Biochemist: The target is a putative pterin-4-alpha-carbinolamine dehydratase from Micromonosporaceae.

Target sequence: MRALFGGRAKLDYLSDALTLLNGWTREGEQIRRTLVIDDTQHAALTERVKVVADALHLRPEISRRADHTQICVGHDSTPLTEGEVLLAARIEDAYRAVAEPGDGRPN

Starting nanobody: QWQLVESGGGLVQAGGSLRLSCTASGFTVSTANTGWYRQTAGNEREWVAFILPSGLTIYADSVKGRFTISRDNAKNTVYLQMNSLKPEDTAVYYCAAKLPGMPTPSWGQGTPVTVSS

Folding the sequences together gives this model.
Amino acid sequence: MRALFGGRAKLDYLSDALTLLNGWTREGEQIRRTLVIDDTQHAALTERVKVVADALHLRPEISRRADHTQICVGHDSTPLTEGEVLLAARIEDAYRAVAEPGDGRPN
Amino acid sequence: QWQLVESGGGLVQAGGSLRLSCTASGFTVSTANTGWYRQTAGNEREWVAFILPSGLTIYADSVKGRFTISRDNAKNTVYLQMNSLKPEDTAVYYCAAKLPGMPTPSWGQGTPVTVSS
Repeated sequence: MRALFGGRAKLDYLSDALTLLNGWTREGEQIRRTLVIDDTQHAALTERVKVVADALHLRPEISRRADHTQICVGHDSTPLTEGEVLLAARIEDAYRAVAEPGDGRPN
Repeated sequence: QWQLVESGGGLVQAGGSLRLSCTASGFTVSTANTGWYRQTAGNEREWVAFILPSGLTIYADSVKGRFTISRDNAKNTVYLQMNSLKPEDTAVYYCAAKLPGMPTPSWGQGTPVTVSS
């Protein structure tokens, strides 16, 4: 499937796909997610992200500053692919599993 | 200009199936990133499934293997086939779409789904 610009359009729709994923931003060929989570959640998220990234043959960078965890995917010298968007979706699944495991908290 | 209209929601027994439809007007659905989200009372809206212009589909783990997103270009419609429904799938389901070059996504009004045990 292609856009009407006379070439492959996957870079255009990849940027737009990120607007449908909550909290992901793009700068050049990198995408970022910043989460406010505690140290226990950060450790659990990091392990889950490593597993899903290995399955997709991708190497996200995960960093921690105070109560913020930042996950960066992609490299400025390499165009984004659908693989990075898929990894972002898997990271959102991992975050859900870490942040709210369903402990019976009232609504 | 752009509109998305969801339909197909309702009440269904656990283990049952529903098919949600999202019909687009004002743009061609095959050129858009289109997705389904759901929202339960007291919670934020969560993504469920996306279909990209390439045809790549992406599913949240909670629905993988049970839900299928698909596209019918002749009807300018995106579907969410929901099988093996569970009470925890109860939510208002929303369709959203984003085209290249447009500043914001378009959202539908939502279609409620209730799964009884």

Structural biologist: All structures and shifts in binding here are computed, not measured.

Biochemist: What happens with the nanobody changes N33R in CDR1 and L56Q in CDR2?

Structural biologist: N33 hydrogen-bonds to the backbone of target Y13 and lies against D16 and A17, while L56 rests on target E82. The design ranks far worse, so the starting nanobody remains the current lead. No reliable complex emerges; arginine may be too long for the site, but either change could be responsible.

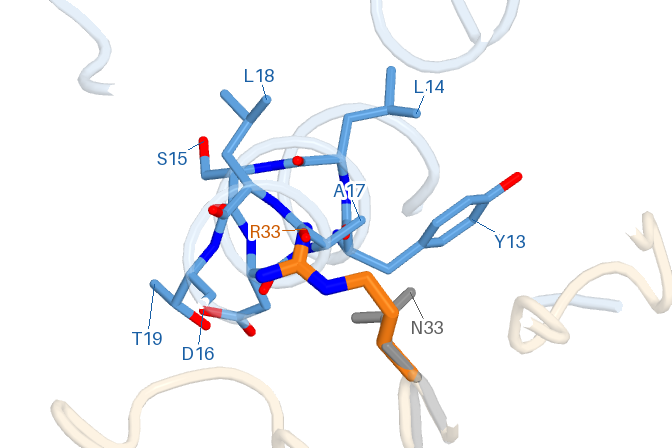
N33R overlaid on the earlier pose near target Y13, D16 and A17, with the old side chain gray, the new one orange and target residues blue. The close-ups each come from a single predicted structure, whose polar contacts are dashed; the discussion ignores those that don't recur across predictions.

Biochemist: And N33D, with P105T in CDR3?

Structural biologist: N33 bonds to the target backbone, and P105 sits against target L20. The predicted loss is large, and the new contacts are uncertain. Aspartate lacks asparagine's side-chain hydrogen-bond donor and might repel target D16, though threonine could also contribute.

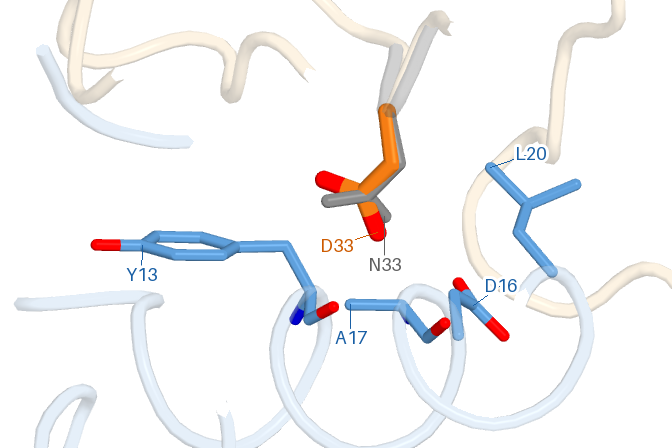
N33D overlaid on the earlier pose, beside target Y13, D16, A17 and L20.

Biochemist: What about L56K and Y59W, both in CDR2?

Structural biologist: L56 touches target E82, and the backbone of Y59 hydrogen-bonds to target R90. This design is predicted to bind more weakly. Lysine near a glutamate sounds attractive, but without a dependable placement the contacts cannot explain the result.

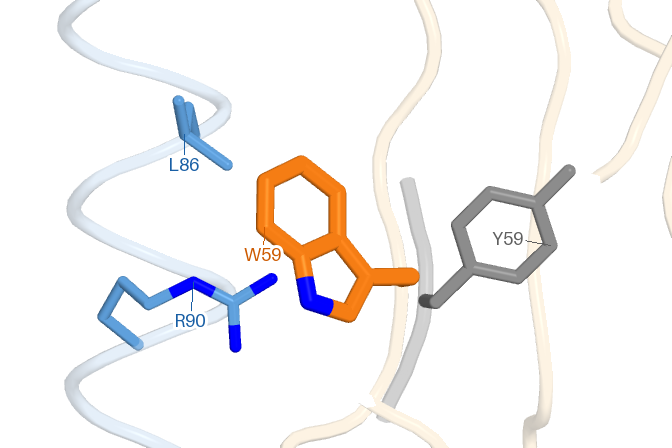
Y59W with target L86 and R90.

Biochemist: How does P53V in CDR2 fare?

Structural biologist: P53 leans on target Y13. The design is predicted to bind more tightly and becomes the current lead. Valine meets the same tyrosine, so its branched side chain may fit the ring better, or removing proline may relax the loop.

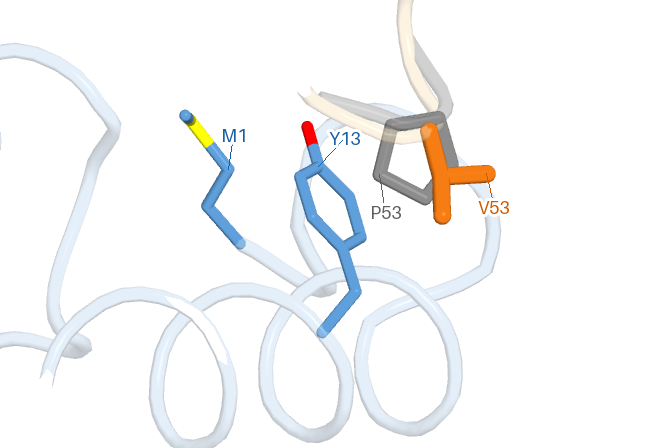
P53V with target M1 and Y13.

Biochemist: What does F50R do in CDR2?

Structural biologist: F50 lies against target L20 and L21. The change is expected to hurt badly and is dropped. The binding arrangement is unclear, but a long, charged side chain probably suits those leucines poorly.

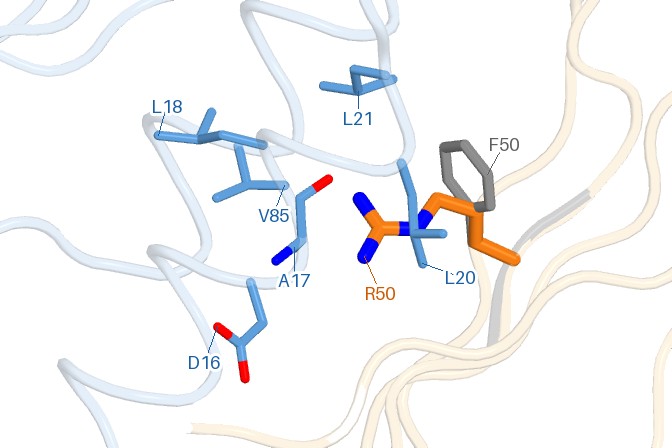
F50R overlaid on the earlier pose, near target A17, L20 and L21.

Biochemist: And I58N in CDR2 with P103V in CDR3?

Structural biologist: I58 contacts target L86, whereas P103 only grazes target T19. The pair ranks far worse, with no trustworthy complex. Putting a polar amide against leucine is a plausible cost, although replacing proline could also reshape CDR3.

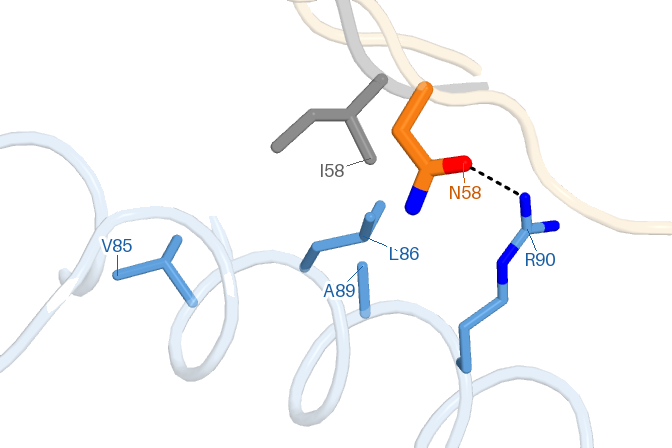
I58N with target V85, L86, A89 and R90.

Biochemist: What comes of N33I with L56I?

Structural biologist: In the current lead, N33 bonds to the backbone of target Y13 and nestles against Y13 and A17; L56 still meets target E82. There is a large predicted loss. The new contacts are unresolved, but isoleucine's side chain cannot hydrogen-bond, which may be part of the problem.

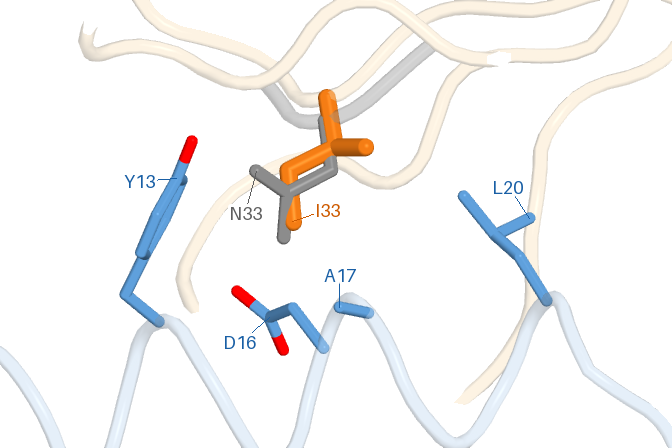
N33I with target Y13, D16, A17 and L20.

Biochemist: How about N33L with Y59G?

Structural biologist: N33 has that same bond to target Y13, and Y59 is the residue whose backbone meets target R90 in the starting complex. This design is predicted to bind far more weakly and cannot be placed reliably. Leucine lacks the amide and glycine may loosen CDR2, but their effects cannot be separated.

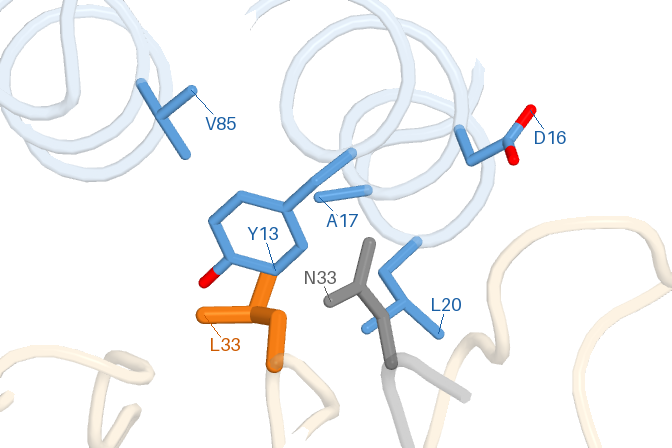
N33L with target Y13, D16, A17, L20 and V85.

Biochemist: What about V53A with P103Y?

Structural biologist: V53 rests on target Y13, and P103 brushes target T19. Together the changes are predicted to be very harmful. The geometry is uncertain; alanine may cover too little of the ring, or the new tyrosine may disturb CDR3.

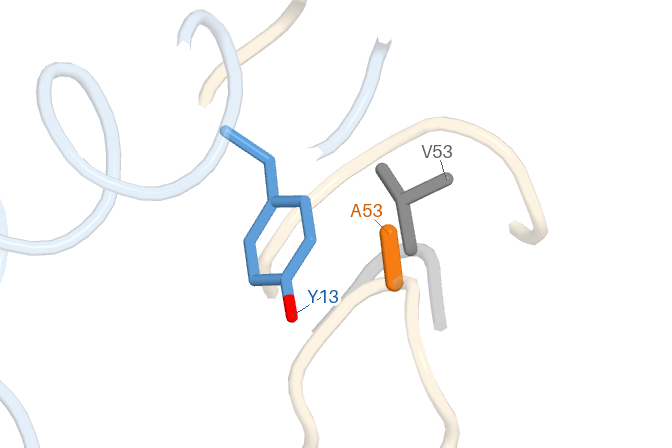
V53A with target Y13.

Biochemist: And P100S in CDR3?

Structural biologist: In the current lead, P100 only just reaches target D16. The change is predicted to be harmless, but brings no clear gain and is not kept. Serine touches D16 just as lightly, which may be why little shifts.

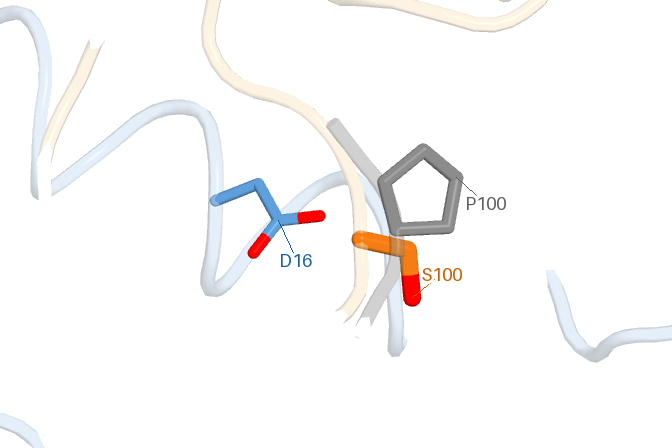
P100S with target D16.

Biochemist: What does V53A do alone?

Structural biologist: It trims the valine lying on target Y13, and the design ranks far worse, so this change suffices for a large predicted loss without P103Y. No clear complex emerges, but both proline and valine offer more nonpolar surface, suggesting that alanine is too small.

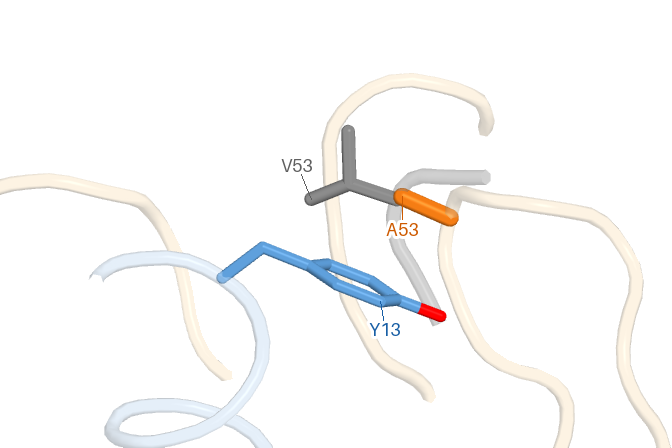
V53A beside target Y13.

Biochemist: How does I58V fare with K98Y in CDR3?

Structural biologist: I58 touches target L86. K98 forms a salt bridge with target D16 and lies along D16, T19 and L20. The pair is expected to hurt greatly, and its contacts are undetermined. Tyrosine removes the positive charge and valine shortens a hydrophobic side chain; either could matter.

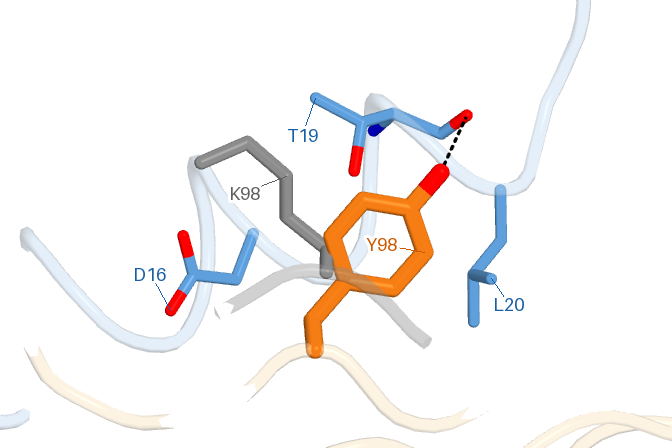
K98Y with target D16, T19 and L20.

Biochemist: What about F50Q, with L99Q in CDR3?

Structural biologist: F50 sits on target L20 and L21, while L99 skims target D16. The design ranks better and becomes the current lead, retaining P53V. Q50 hydrogen-bonds to the backbone of target A17 and lies against A17 and L20. Binder L52 also gains contact with A17, while Q99 still only skims D16. A neutral amide may satisfy the backbone where arginine fits poorly, although neither change is tested alone.

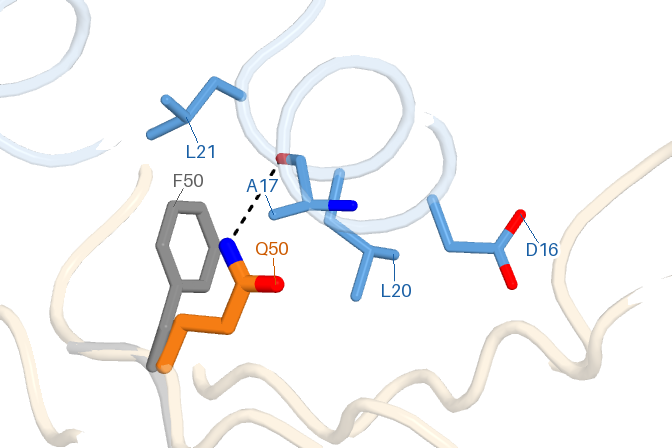
F50Q with target D16, A17, L20 and L21.

Biochemist: And L52N with S54Y in CDR2?

Structural biologist: L52 contacts target Y13, A17 and E82; S54 touches Y13 and hydrogen-bonds to E82. The predicted loss is large, so neither change is kept. With no reliable placement, I can only infer that asparagine sacrifices nonpolar contact, or that tyrosine is too bulky to reproduce serine's bond.

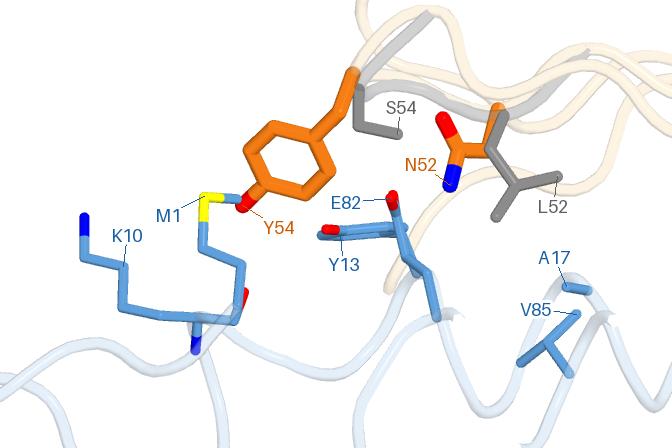
S54Y and L52N overlaid on the earlier pose, near target Y13, A17 and E82.

Biochemist: What happens with K98H?

Structural biologist: K98 still pairs with target D16 and runs along T19 and L20. The design is predicted to bind much more weakly. Its contacts are uncertain, but histidine is shorter and mostly uncharged at neutral pH, so it probably cannot maintain the salt bridge.

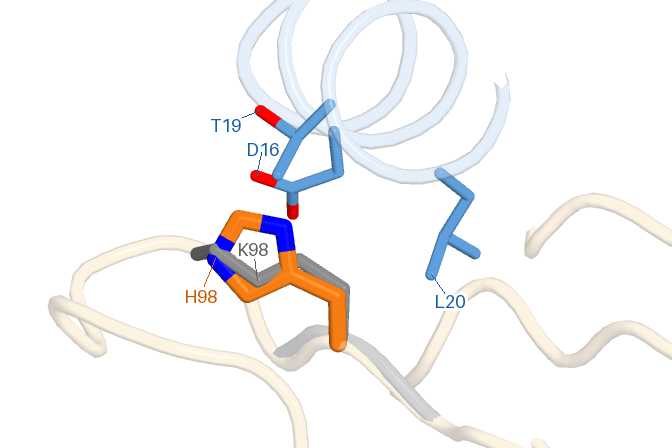
K98H overlaid on the earlier pose, beside target D16, T19 and L20.

Biochemist: How about Y59A with P100S?

Structural biologist: In the current lead, Y59 makes only glancing contact with target D93, and P100 rests on target D12. The pair gives a predicted gain and is kept. The backbone of A59 hydrogen-bonds to target R90, and S100 bonds to target D16 through both backbone and side chain. These bonds may explain the gain, but P100S alone is neutral in an earlier lead, so any benefit from serine may depend on the other changes.

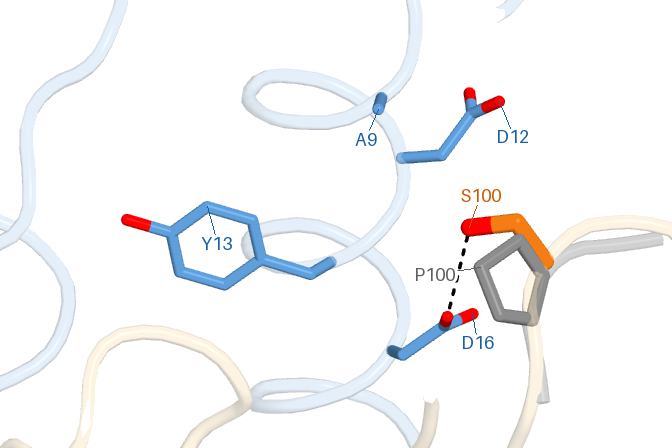
P100S with target A9, D12, Y13 and D16.

Biochemist: Which design is best overall?

Structural biologist: That one, carrying F50Q, P53V, Y59A, L99Q and P100S. It ranks far better than the start, and its interface is predicted with confidence.

Final nanobody: QWQLVESGGGLVQAGGSLRLSCTASGFTVSTANTGWYRQTAGNEREWVAQILVSGLTIAADSVKGRFTISRDNAKNTVYLQMNSLKPEDTAVYYCAAKQSGMPTPSWGQGTPVTVSS

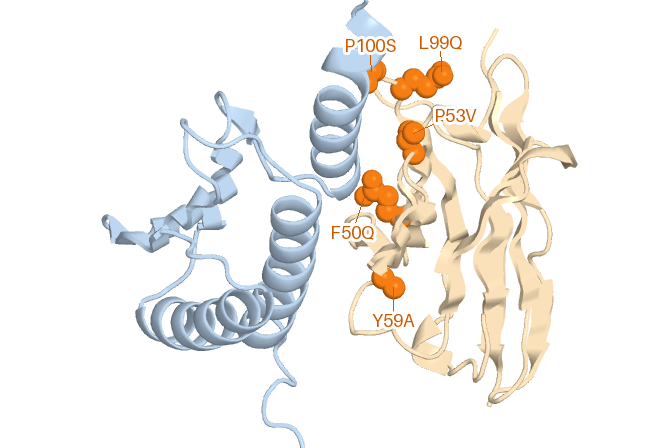
The whole final complex, with the target pale blue, the binder pale orange and side chains that differ from the start as orange spheres.

Biochemist: What does this target want from a binder?

Structural biologist: The predictions favor nonpolar contact with its helices, combined with well-placed polar groups. On the binder, that means a long, positive K98 for target D16, valine at 53 against target Y13, and neutral amides at 33 and 50 for the backbone of target Y13 and A17. Small hydroxyl side chains at 54 and 100 bond to target E82 and D16, while hydrophobic L52, L56 and I58 cover target Y13 and A17, E82, and L86 respectively. Position 59 reaches target R90 through its backbone, so alanine suffices.

In the model, binder Y37, W47 and P105 also cover target L20 and L21, binder E46 pairs with target R96, and the backbone of binder D61 bonds to target D93 despite their like charges. Of these, only P105 is varied.

The clearest things to avoid are arginine at 50, alanine at 53 and histidine at 98, each predicted to be very harmful alone. The predictions also favor leaving N33, L52, S54, L56 and I58 in place, though that evidence comes only from paired changes.